Binder variants against the damage-inducible protein DinB

The target is the damage-inducible protein DinB, possibly a single domain of it.

Target sequence: MKPHFAMMAGYNAWCNERVYDAAAQLSDADYRADRGAFFKSVHGTLNHLLATDRIWLKRFTAQGEAPNRLDAVLFENFDDLRDARRKEDERIVAYIEGLSEADLAGRIRYKTITNPAEIEQPLAPALIHLFNHQTHHRGQVHCLLTGFGLDAPALDLILFQRQTGMGLA

Starting minibinder, 80 residues: QSREEIEADFERQLSDNNEAQSAFMERSYDDFQARVRAEGGSPEPTARLEAQFFELTEVTTDGFFAIESQIWRAYRRALS

In silico complex, binder last:
């Protein structure tokens, strides 16, 4: 299981760099424009992706800060959000690198703000959710970028695998 | 339907969808683990079972995200 998650952590970071490079070409007005996406705008969707990752990483590690809302705006400034995204991607990679196969077969325990009862669930399915959630909303960002007339980046997993060799063995 | 009722329905639908996803993922993971044990941990069957598990979870999580999107759209429509 660990090689799959190592590949997905690398893929996630690679995708985020490409998406943020394209989003950097937007004017501030276009970056914030409500185009009817799930979280309204590129700005809203990118903030949601970081917010959710911080929530999950706090659940996995019992460390870090996490917002109490899925639609929280963590950073109004694009460059601050981009810096925070890079740090979170490095944190995700480092977290996966530190896991054993025994850890991946194990469970996590945490409490939510809205439910004081302790939740216990398998770690591996939660990691799958984190990475699939990233891919899902990056697809929404990619659509928005194309809608602004940008040359939106290719985000195909096979492209990452061919460039890095990860997941091809 | 009052605004208070709309907000309560929204929170309940989100909670129900998240719980359904978590329960499905846990059952799918437990089934996968049981199949690996039945194969005695042999490398080739285990690798095939692992790939099938990841594919199932990818398809399934997309479905739950689509339902979540519909819940959000219904909520926004009810408030407009």
């Amino acid at each position: 299981m660990k090689p799959h998650f190592a590949m997905m952590a690398g893929y996630n970071a690679w995708c985020n760099e490409r998406v943020y490079d394209a989003a950097a070409q937007l004017s501030d007005a276009d970056y914030r424009a409500d185009r009817g996406a799930f979280f309204k705008s590129v700005h809203g969707t990118l903030n949601h992706l970081l917010a959710t990752d911080r929530i999950w990483l706090k659940r996995f590690t019992a460390q870090g800060e996490a917002p109490n809302r899925l639609d929280a705006v963590l950073f109004e400034n694009f460059d601050d959000l981009r810096d925070a995204r890079r740090k979170e991607d490095e944190r995700i990679v480092a977290y996966i690198e530190g896991l054993s196969e025994a850890d991946l077969a194990g469970r996590i325990r945490y409490k939510t703000i809205t439910n004081p009862a302790e939740i216990e669930q398998p770690l591996a399915p939660a990691l799958i959710h984190l990475f699939n959630h990233q891919t899902h909303h990056r697809g929404q960002v990619h659509c928005l970028l194309t809608g602004f007339g940008l040359d939106a980046p290719a985000l195909d997993l096979i492209l990452f695998q061919r460039q890095t060799g990860m997941g091809l063995a | 339907q009052s605004r208070e009722e709309i907000e309560a329905d929204f929170e309940r639908q989100l909670s129900d969808n998240n719980e359904a996803q978590s329960a499905f993922m846990e059952r799918s993971y437990d089934d996968f683990q049981a199949r690996v044990r039945a194969e005695g941990g042999s490398p080739e069957p285990t690798a095939r079972l692992e790939a099938q598990f990841f594919e199932l979870t990818e398809v399934t999580t997309d479905g739950f995200f689509a339902i979540e999107s519909q819940i959000w759209r219904a909520y926004r429509r009810a408030l407009s």

Every structure and every binding outcome described here was computed by a prediction model; none was measured in a laboratory.

The first variant joins two swaps, Q33M/E68F. Gln33, on the binder's first helix, only grazes the target's Ala105. Glu68, on the second helix, lies against the target's Phe38. Together the swaps rank worse than the starting design, which remains the template. The model gives no reliable placement for either new side chain, so the contacts don't explain the loss. Both swaps replace a polar residue with a greasy one, and nothing here separates their effects.

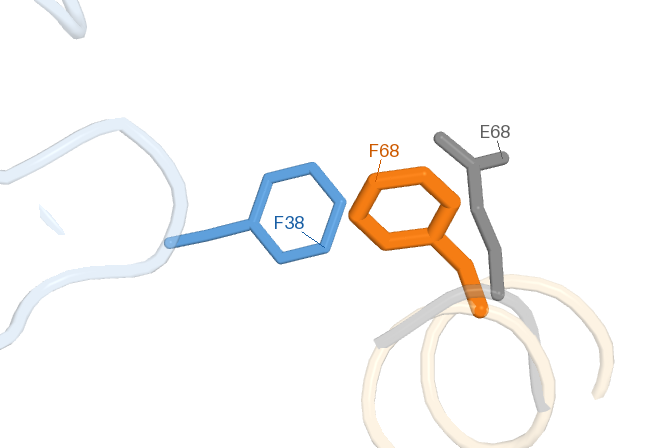
Close-up of E68F near the target's Phe38, with the variant laid onto the earlier design's pose, the old side chain in gray, the new one in orange and the target in blue. Only one of the repeated predictions is pictured each time, with dashes for its possible hydrogen bonds; the description keeps to bonds found in a majority of the models.

The next variant is E50F. Glu50 sits on the second helix, where its side chain hydrogen-bonds to the backbone of the target's Met1 and rests against that residue. The variant is inferior by the score, and the template is unchanged. Phe50 has no dependable modelled position. A likely reason is that phenylalanine has neither the charge nor the hydrogen-bonding groups that glutamate offers to Met1.

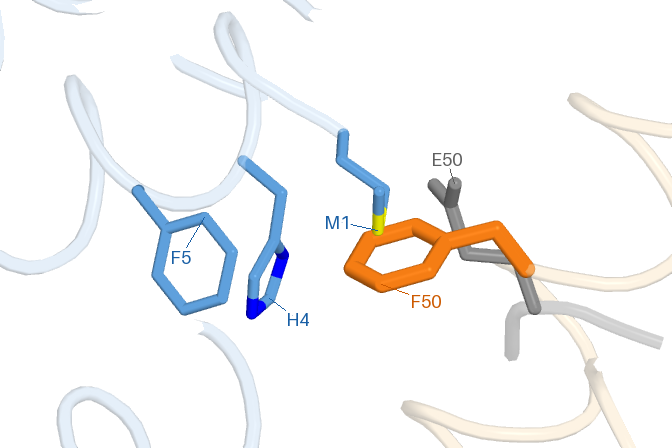
Close-up of E50F, with the target's Met1, His4 and Phe5.

In F54N, the swap falls on the second helix at a residue buried among four target side chains: Met1, His4, Phe5 and Ile128. Asparagine is smaller and polar. The result is a predicted loss, and the template stays in place. The model cannot place Asn54 with confidence. The surroundings are largely hydrophobic, so the probable cost is the loss of a large aromatic surface that a short amide cannot replace.

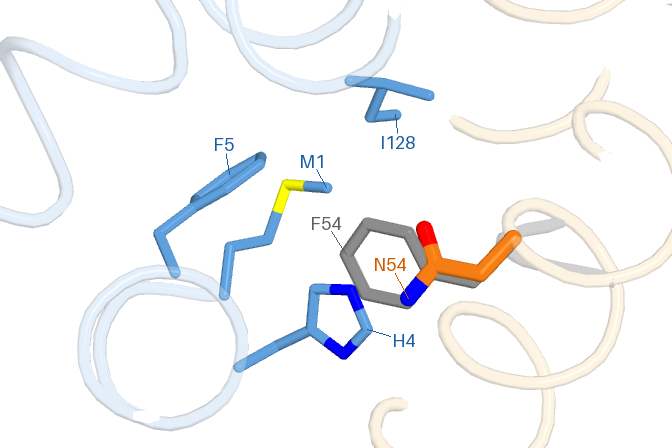
Close-up of F54N, laid onto the earlier design's pose, with the target's Met1, His4, Phe5 and Ile128.

T61S is a much smaller change. Thr61, further along the second helix, hydrogen-bonds to the target's Asn132. Serine keeps the hydroxyl and drops one methyl group. The variant scores about level with the template, which is kept. Ser61 still hydrogen-bonds to Asn132 and also lies against it. Retaining the hydroxyl probably accounts for the near-identical result.

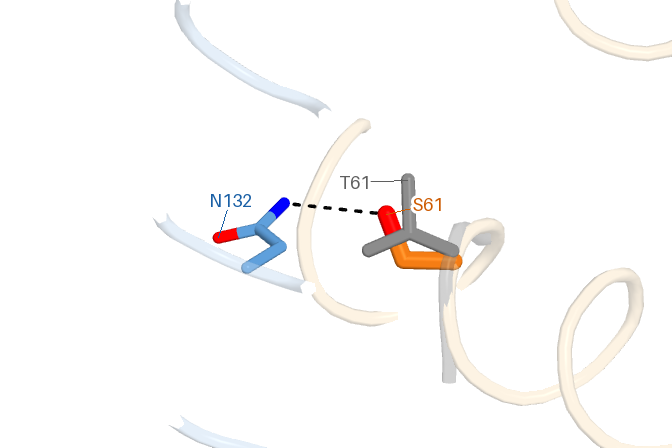
Close-up of T61S, with the target's Asn132.

E50R returns to the residue that hydrogen-bonds to the backbone of the target's Met1, this time exchanging a negative side chain for a long positive one. It ranks worse than the template, which is not replaced. Arg50 has no trustworthy modelled pose. Arginine can form hydrogen bonds, so polarity alone does not seem to be enough; taken with E50F, the result suggests that the negative charge matters beside Met1.

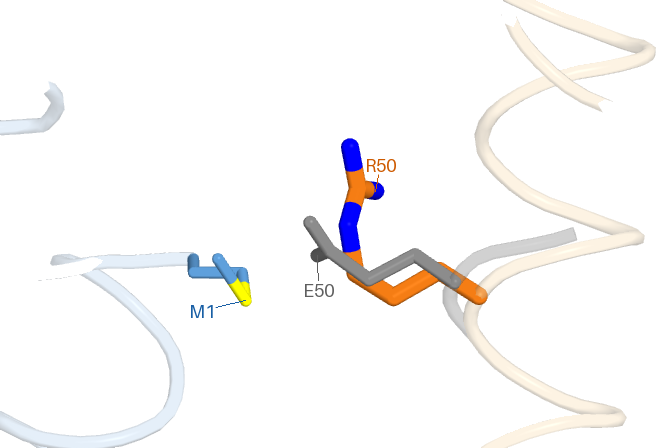
Close-up of E50R, with the target's Met1.

M25H moves to the first helix, where Met25 rests on the target's Pro125 and Ile128. Histidine brings a more polar, aromatic ring. There is no real change in the score, and the template is carried on as before. His25 stays against Pro125 but leaves Ile128. Elsewhere, Tyr29 lets go of Met1 and Ala124, and Thr61 trades its hydrogen bond to Asn132 for packing on His129, while Trp72 picks up Leu70. These gains and losses may roughly cancel.

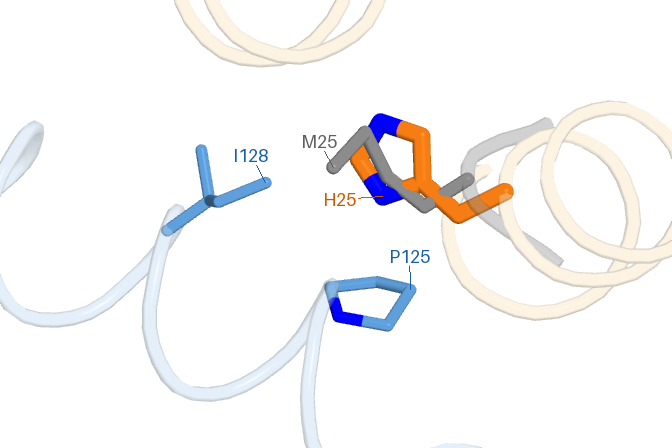
Close-up of M25H, with the target's Pro125 and Ile128.

The variant F65H/S69M changes two neighboring positions on the second helix. Phe65 nestles among the target's His129, Asn132, His133 and His136, while Ser69 touches Phe38. The pair is inferior by the score, and the template holds. Neither new side chain is placed confidently. Histidine is smaller and more polar than phenylalanine, which may weaken the packing at 65, but the loss cannot be pinned on either swap.

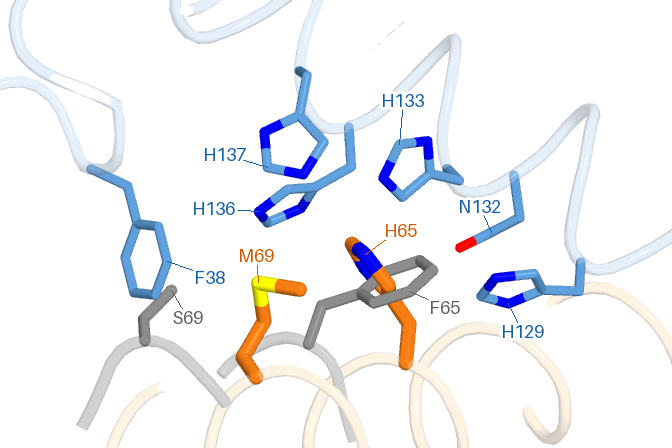
Close-up of F65H/S69M, with the target's Phe38, His129, Asn132, His133, His136 and His137.

F65P tests the same phenylalanine, the one surrounded by target histidines, by itself. This too is a predicted loss, so the template does not change. The model offers no firm pose for Pro65. Proline lacks the aromatic ring and also tends to disrupt a helix when placed within one, so either effect could be responsible.

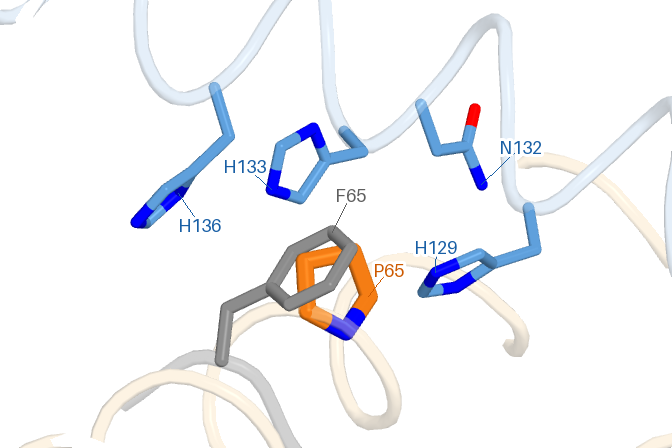
Close-up of F65P, with the target's His129, Asn132, His133 and His136.

M25V/W72F trims one side chain on each helix. Met25 contacts the target's Pro125 and Ile128; Trp72, near the end of the second helix, covers Phe38. The double variant ranks worse, leaving the template as it was. Neither Val25 nor Phe72 can be located reliably. Both replacements are smaller, so reduced contact area is a plausible cause, though the two contributions remain tangled.

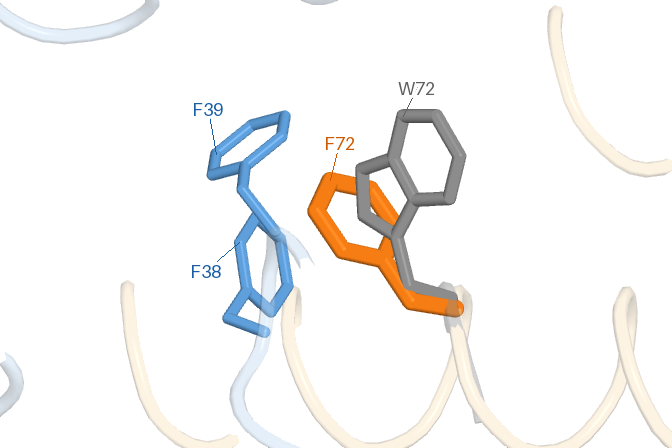
Close-up of W72F, laid onto the earlier design's pose, with the target's Phe38 and Phe39.

S69D/W72Y changes two residues that both lie against the target's Phe38, one turn apart on the second helix. Aspartate adds a negative charge at 69, and tyrosine puts a hydroxyl on a smaller ring at 72. The variant is superior by the score and becomes the new template. Asp69 now hydrogen-bonds to Gln140, and Tyr72 hydrogen-bonds to the backbone of Ala37 and Phe38 while still packing on both. Arg76 gives up its hydrogen bond to the backbone of Phe38. The gain probably reflects polar contacts added without losing the aromatic ring, but the swaps' shares are unknown.

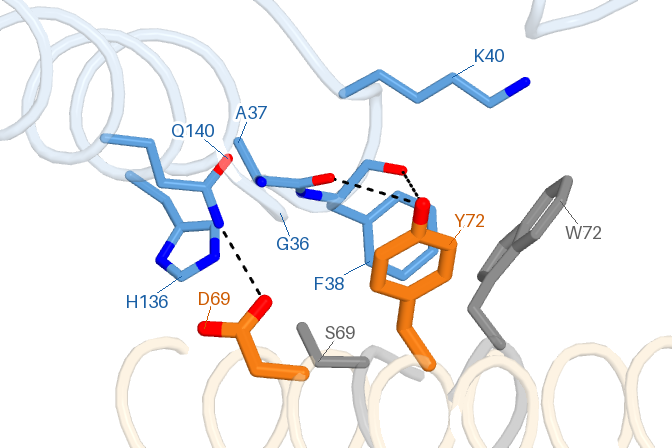
Close-up of S69D/W72Y, with the target's Gly36, Ala37, Phe38, Lys40, His136 and Gln140.

Y72D acts on the tyrosine just introduced, which packs on the target's Ala37 and Phe38 and hydrogen-bonds to their backbone. Aspartate is short, charged and has no ring. The change brings a predicted loss, and the template carrying Tyr72 is retained. Asp72 still touches Phe38, but its hydrogen bonds to the backbone are gone; Arg76 gains one to the backbone of Ala37. The missing aromatic surface is the likeliest cost.

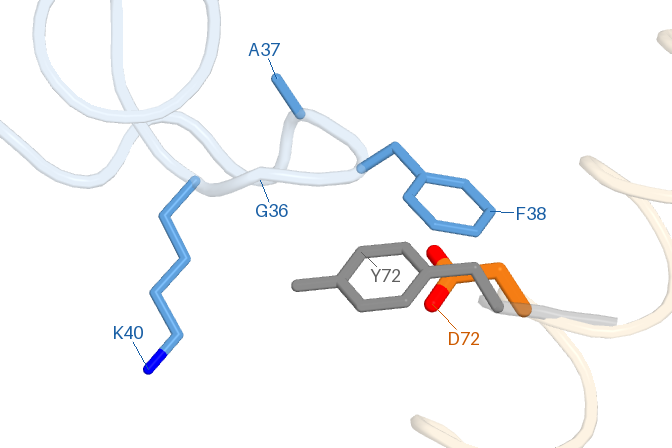
Close-up of Y72D, with the target's Gly36, Ala37, Phe38 and Lys40.

In T57M, a mid-helix residue on the second helix that already rests on the target's Ile128 becomes longer and fully nonpolar. The variant ranks better and is adopted as the template. Met57 contacts the same residue, Ile128, so the list of contacts alone does not explain the improvement. Methionine's larger greasy surface against isoleucine is a reasonable inference.

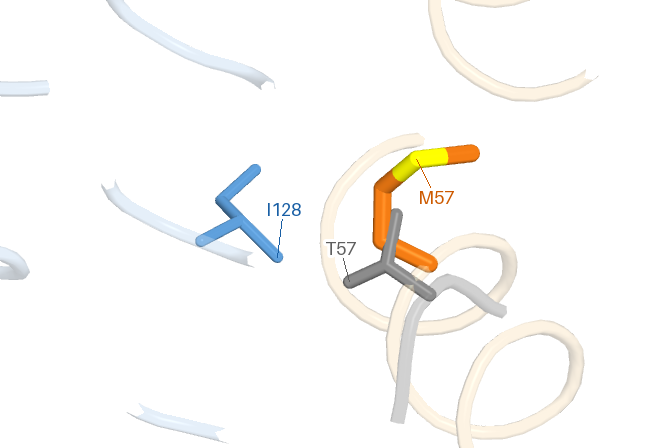
Close-up of T57M, with the target's Ile128.

F54Y/T61L alters two second-helix positions already met. Phe54 packs on the target's Met1, His4, Phe5 and Ile128; Thr61 hydrogen-bonds to Asn132 and lies against it. Tyrosine adds a hydroxyl, and leucine removes one. Together they give a predicted gain, and the template is updated. Tyr54 keeps Met1, His4 and Ile128 but not Phe5, while Leu61 turns to Ile128 and His129. Met57 now reaches Pro125 and Asp69 touches Phe38. On the other side, Met25 leaves Ile128, Tyr29 leaves Met1, and Glu50 loses its hydrogen bond to the backbone of Met1. Added nonpolar contact around Ile128 may outweigh these losses, but no variant separates the two swaps.

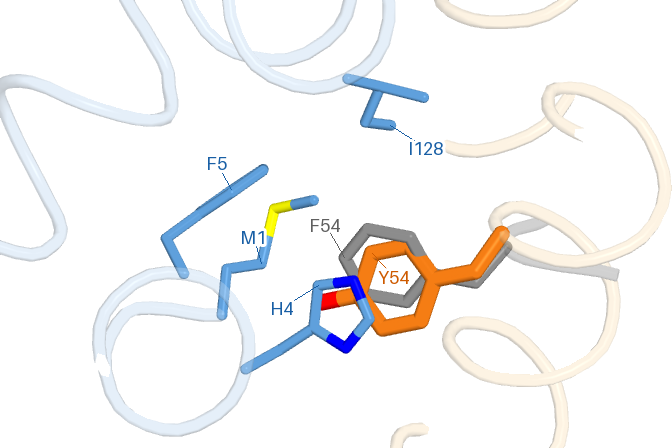
Close-up of F54Y, with the target's Met1, His4, Phe5 and Ile128.

S28A/R76F pairs a quiet position with an active one. Ser28, on the first helix, has no steady contact with the target. Arg76, near the end of the second helix, hydrogen-bonds to the backbone of Ala37. The variant is superior by the score and takes over as the template. Ala28 still touches nothing, whereas Phe76 packs on Phe39. Tyr72 also reaches Phe39, Asp69 meets His136, and Glu68 lets go of Phe38. Aromatic packing on Phe39 is the likelier source of the gain, though R76F was not tried alone.

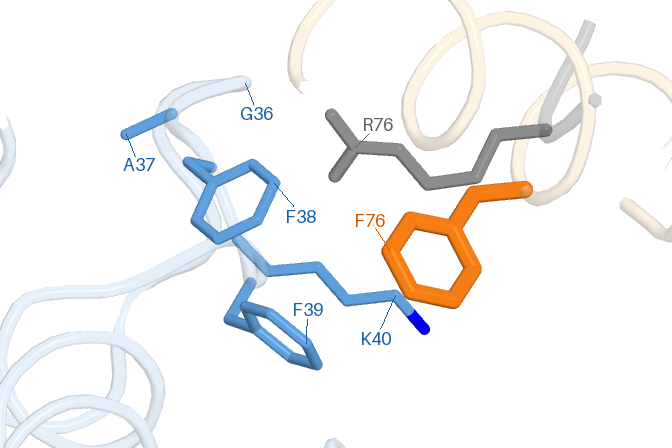
Close-up of R76F, with the target's Gly36, Ala37, Phe38, Phe39 and Lys40.

S22V concerns another first-helix serine with no steady target contact. Valine is branched and nonpolar. The variant ranks better than the template and replaces it. Val22 now packs on the target's Ile119 and on Gln121. Farther up the helix, Glu7 forms a salt bridge with Arg69 and Phe10 packs on Leu70, though Arg3 comes close to Arg69 with the same charge, and Tyr72 loses Phe38. A nonpolar side chain meeting Ile119 fits the gain, with the new contacts near Arg69 perhaps helping.

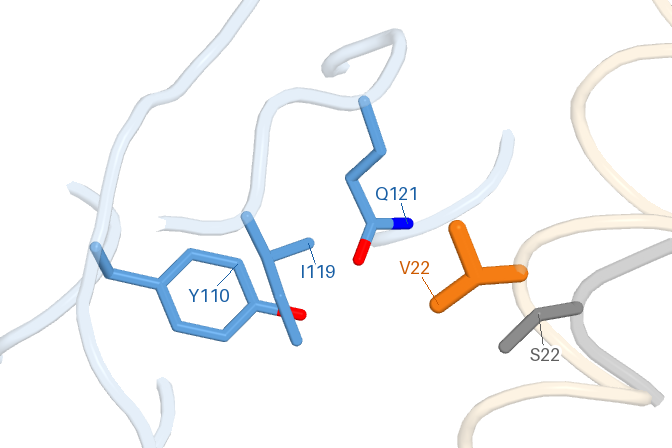
Close-up of S22V, with the target's Tyr110, Ile119 and Gln121.

N18E/Q21L brackets that region of the first helix. Asn18 merely brushes the target's Thr112 and Ile119, while Gln21 hydrogen-bonds to His129. One swap adds a negative charge; the other removes a polar group. The outcome is a large predicted loss, and the template with Val22 stands. Glu18 does form a salt bridge with Arg59, but Leu21 has only a slight contact with His129. Glu7 loses its salt bridge with Arg69, and both Phe10 and Leu14 come away from Leu70. The new salt bridge evidently does not make up for this. Losing the hydrogen bond to His129 may contribute, but the swaps were not separated.

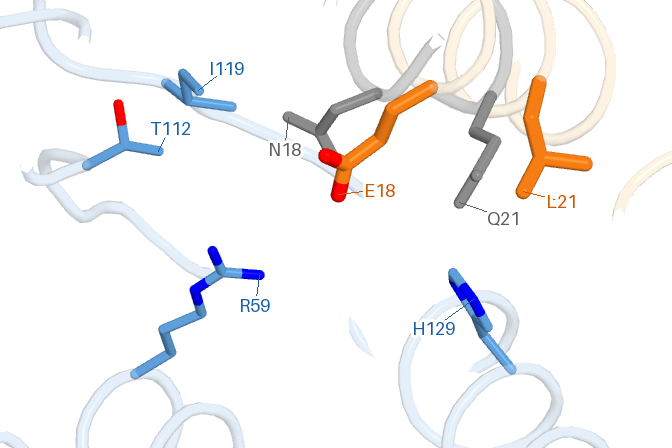
Close-up of N18E/Q21L, with the target's Arg59, Thr112, Ile119 and His129.

That was the last variant, so the best design overall is the template that gained S22V. It ranks far better than the starting design, and its interface is predicted with confidence.

Best design: QSREEIEADFERQLSDNNEAQVAFMERAYDDFQARVRAEGGSPEPTARLEAQFYELMEVTLDGFFAIEDQIYRAYFRALS

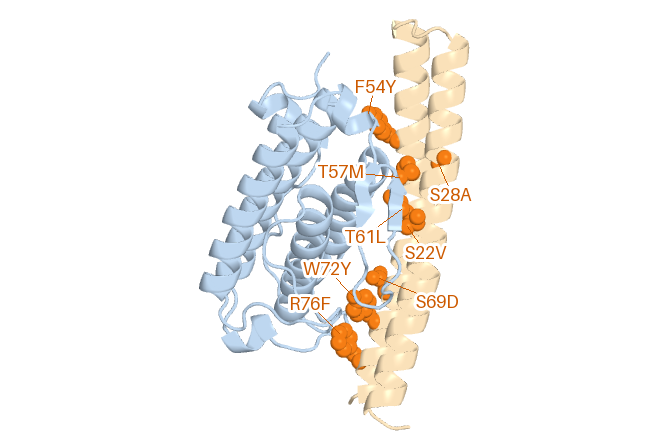
The whole modelled complex, with the target in pale blue, the binder in pale orange and the side chains that differ from the starting design shown as orange spheres.

The predictions favor a binder that offers this target a broad nonpolar face with polar groups at chosen points. Around the target's Met1, His4, Pro125 and Ile128, the second helix carries much of the interface. Position 57 favors methionine over threonine, the clearest lesson here because that swap was made alone. Position 54 favors a large aromatic residue: asparagine ranks worse, while tyrosine appears in a better design, though alongside T61L. Position 61 tolerates serine in place of threonine and accepts leucine in that same pair. At 50, glutamate is preferred to phenylalanine or arginine in the starting design, even though its hydrogen bond to Met1 is absent later.

Beside His129, Asn132, His133 and His136, position 65 is best left as phenylalanine. Proline is unfavorable there, and histidine appears only in a losing pair. Near Phe38 and Phe39, position 72 wants an aromatic ring, with tyrosine the best supported and aspartate a poor substitute. Aspartate at 69 and phenylalanine at 76 both belong to winning pairs, so their individual value is likely rather than shown.

On the first helix, position 22 favors a small nonpolar side chain against Ile119. Position 25 accepts histidine about as well as methionine. Gln21, with its hydrogen bond to His129, and Asn18 are safer kept, since changing both together is heavily penalized. What to avoid, then, is shrinking or charging the aromatic positions, putting proline within the helix, and trusting one new salt bridge to repay contacts lost elsewhere.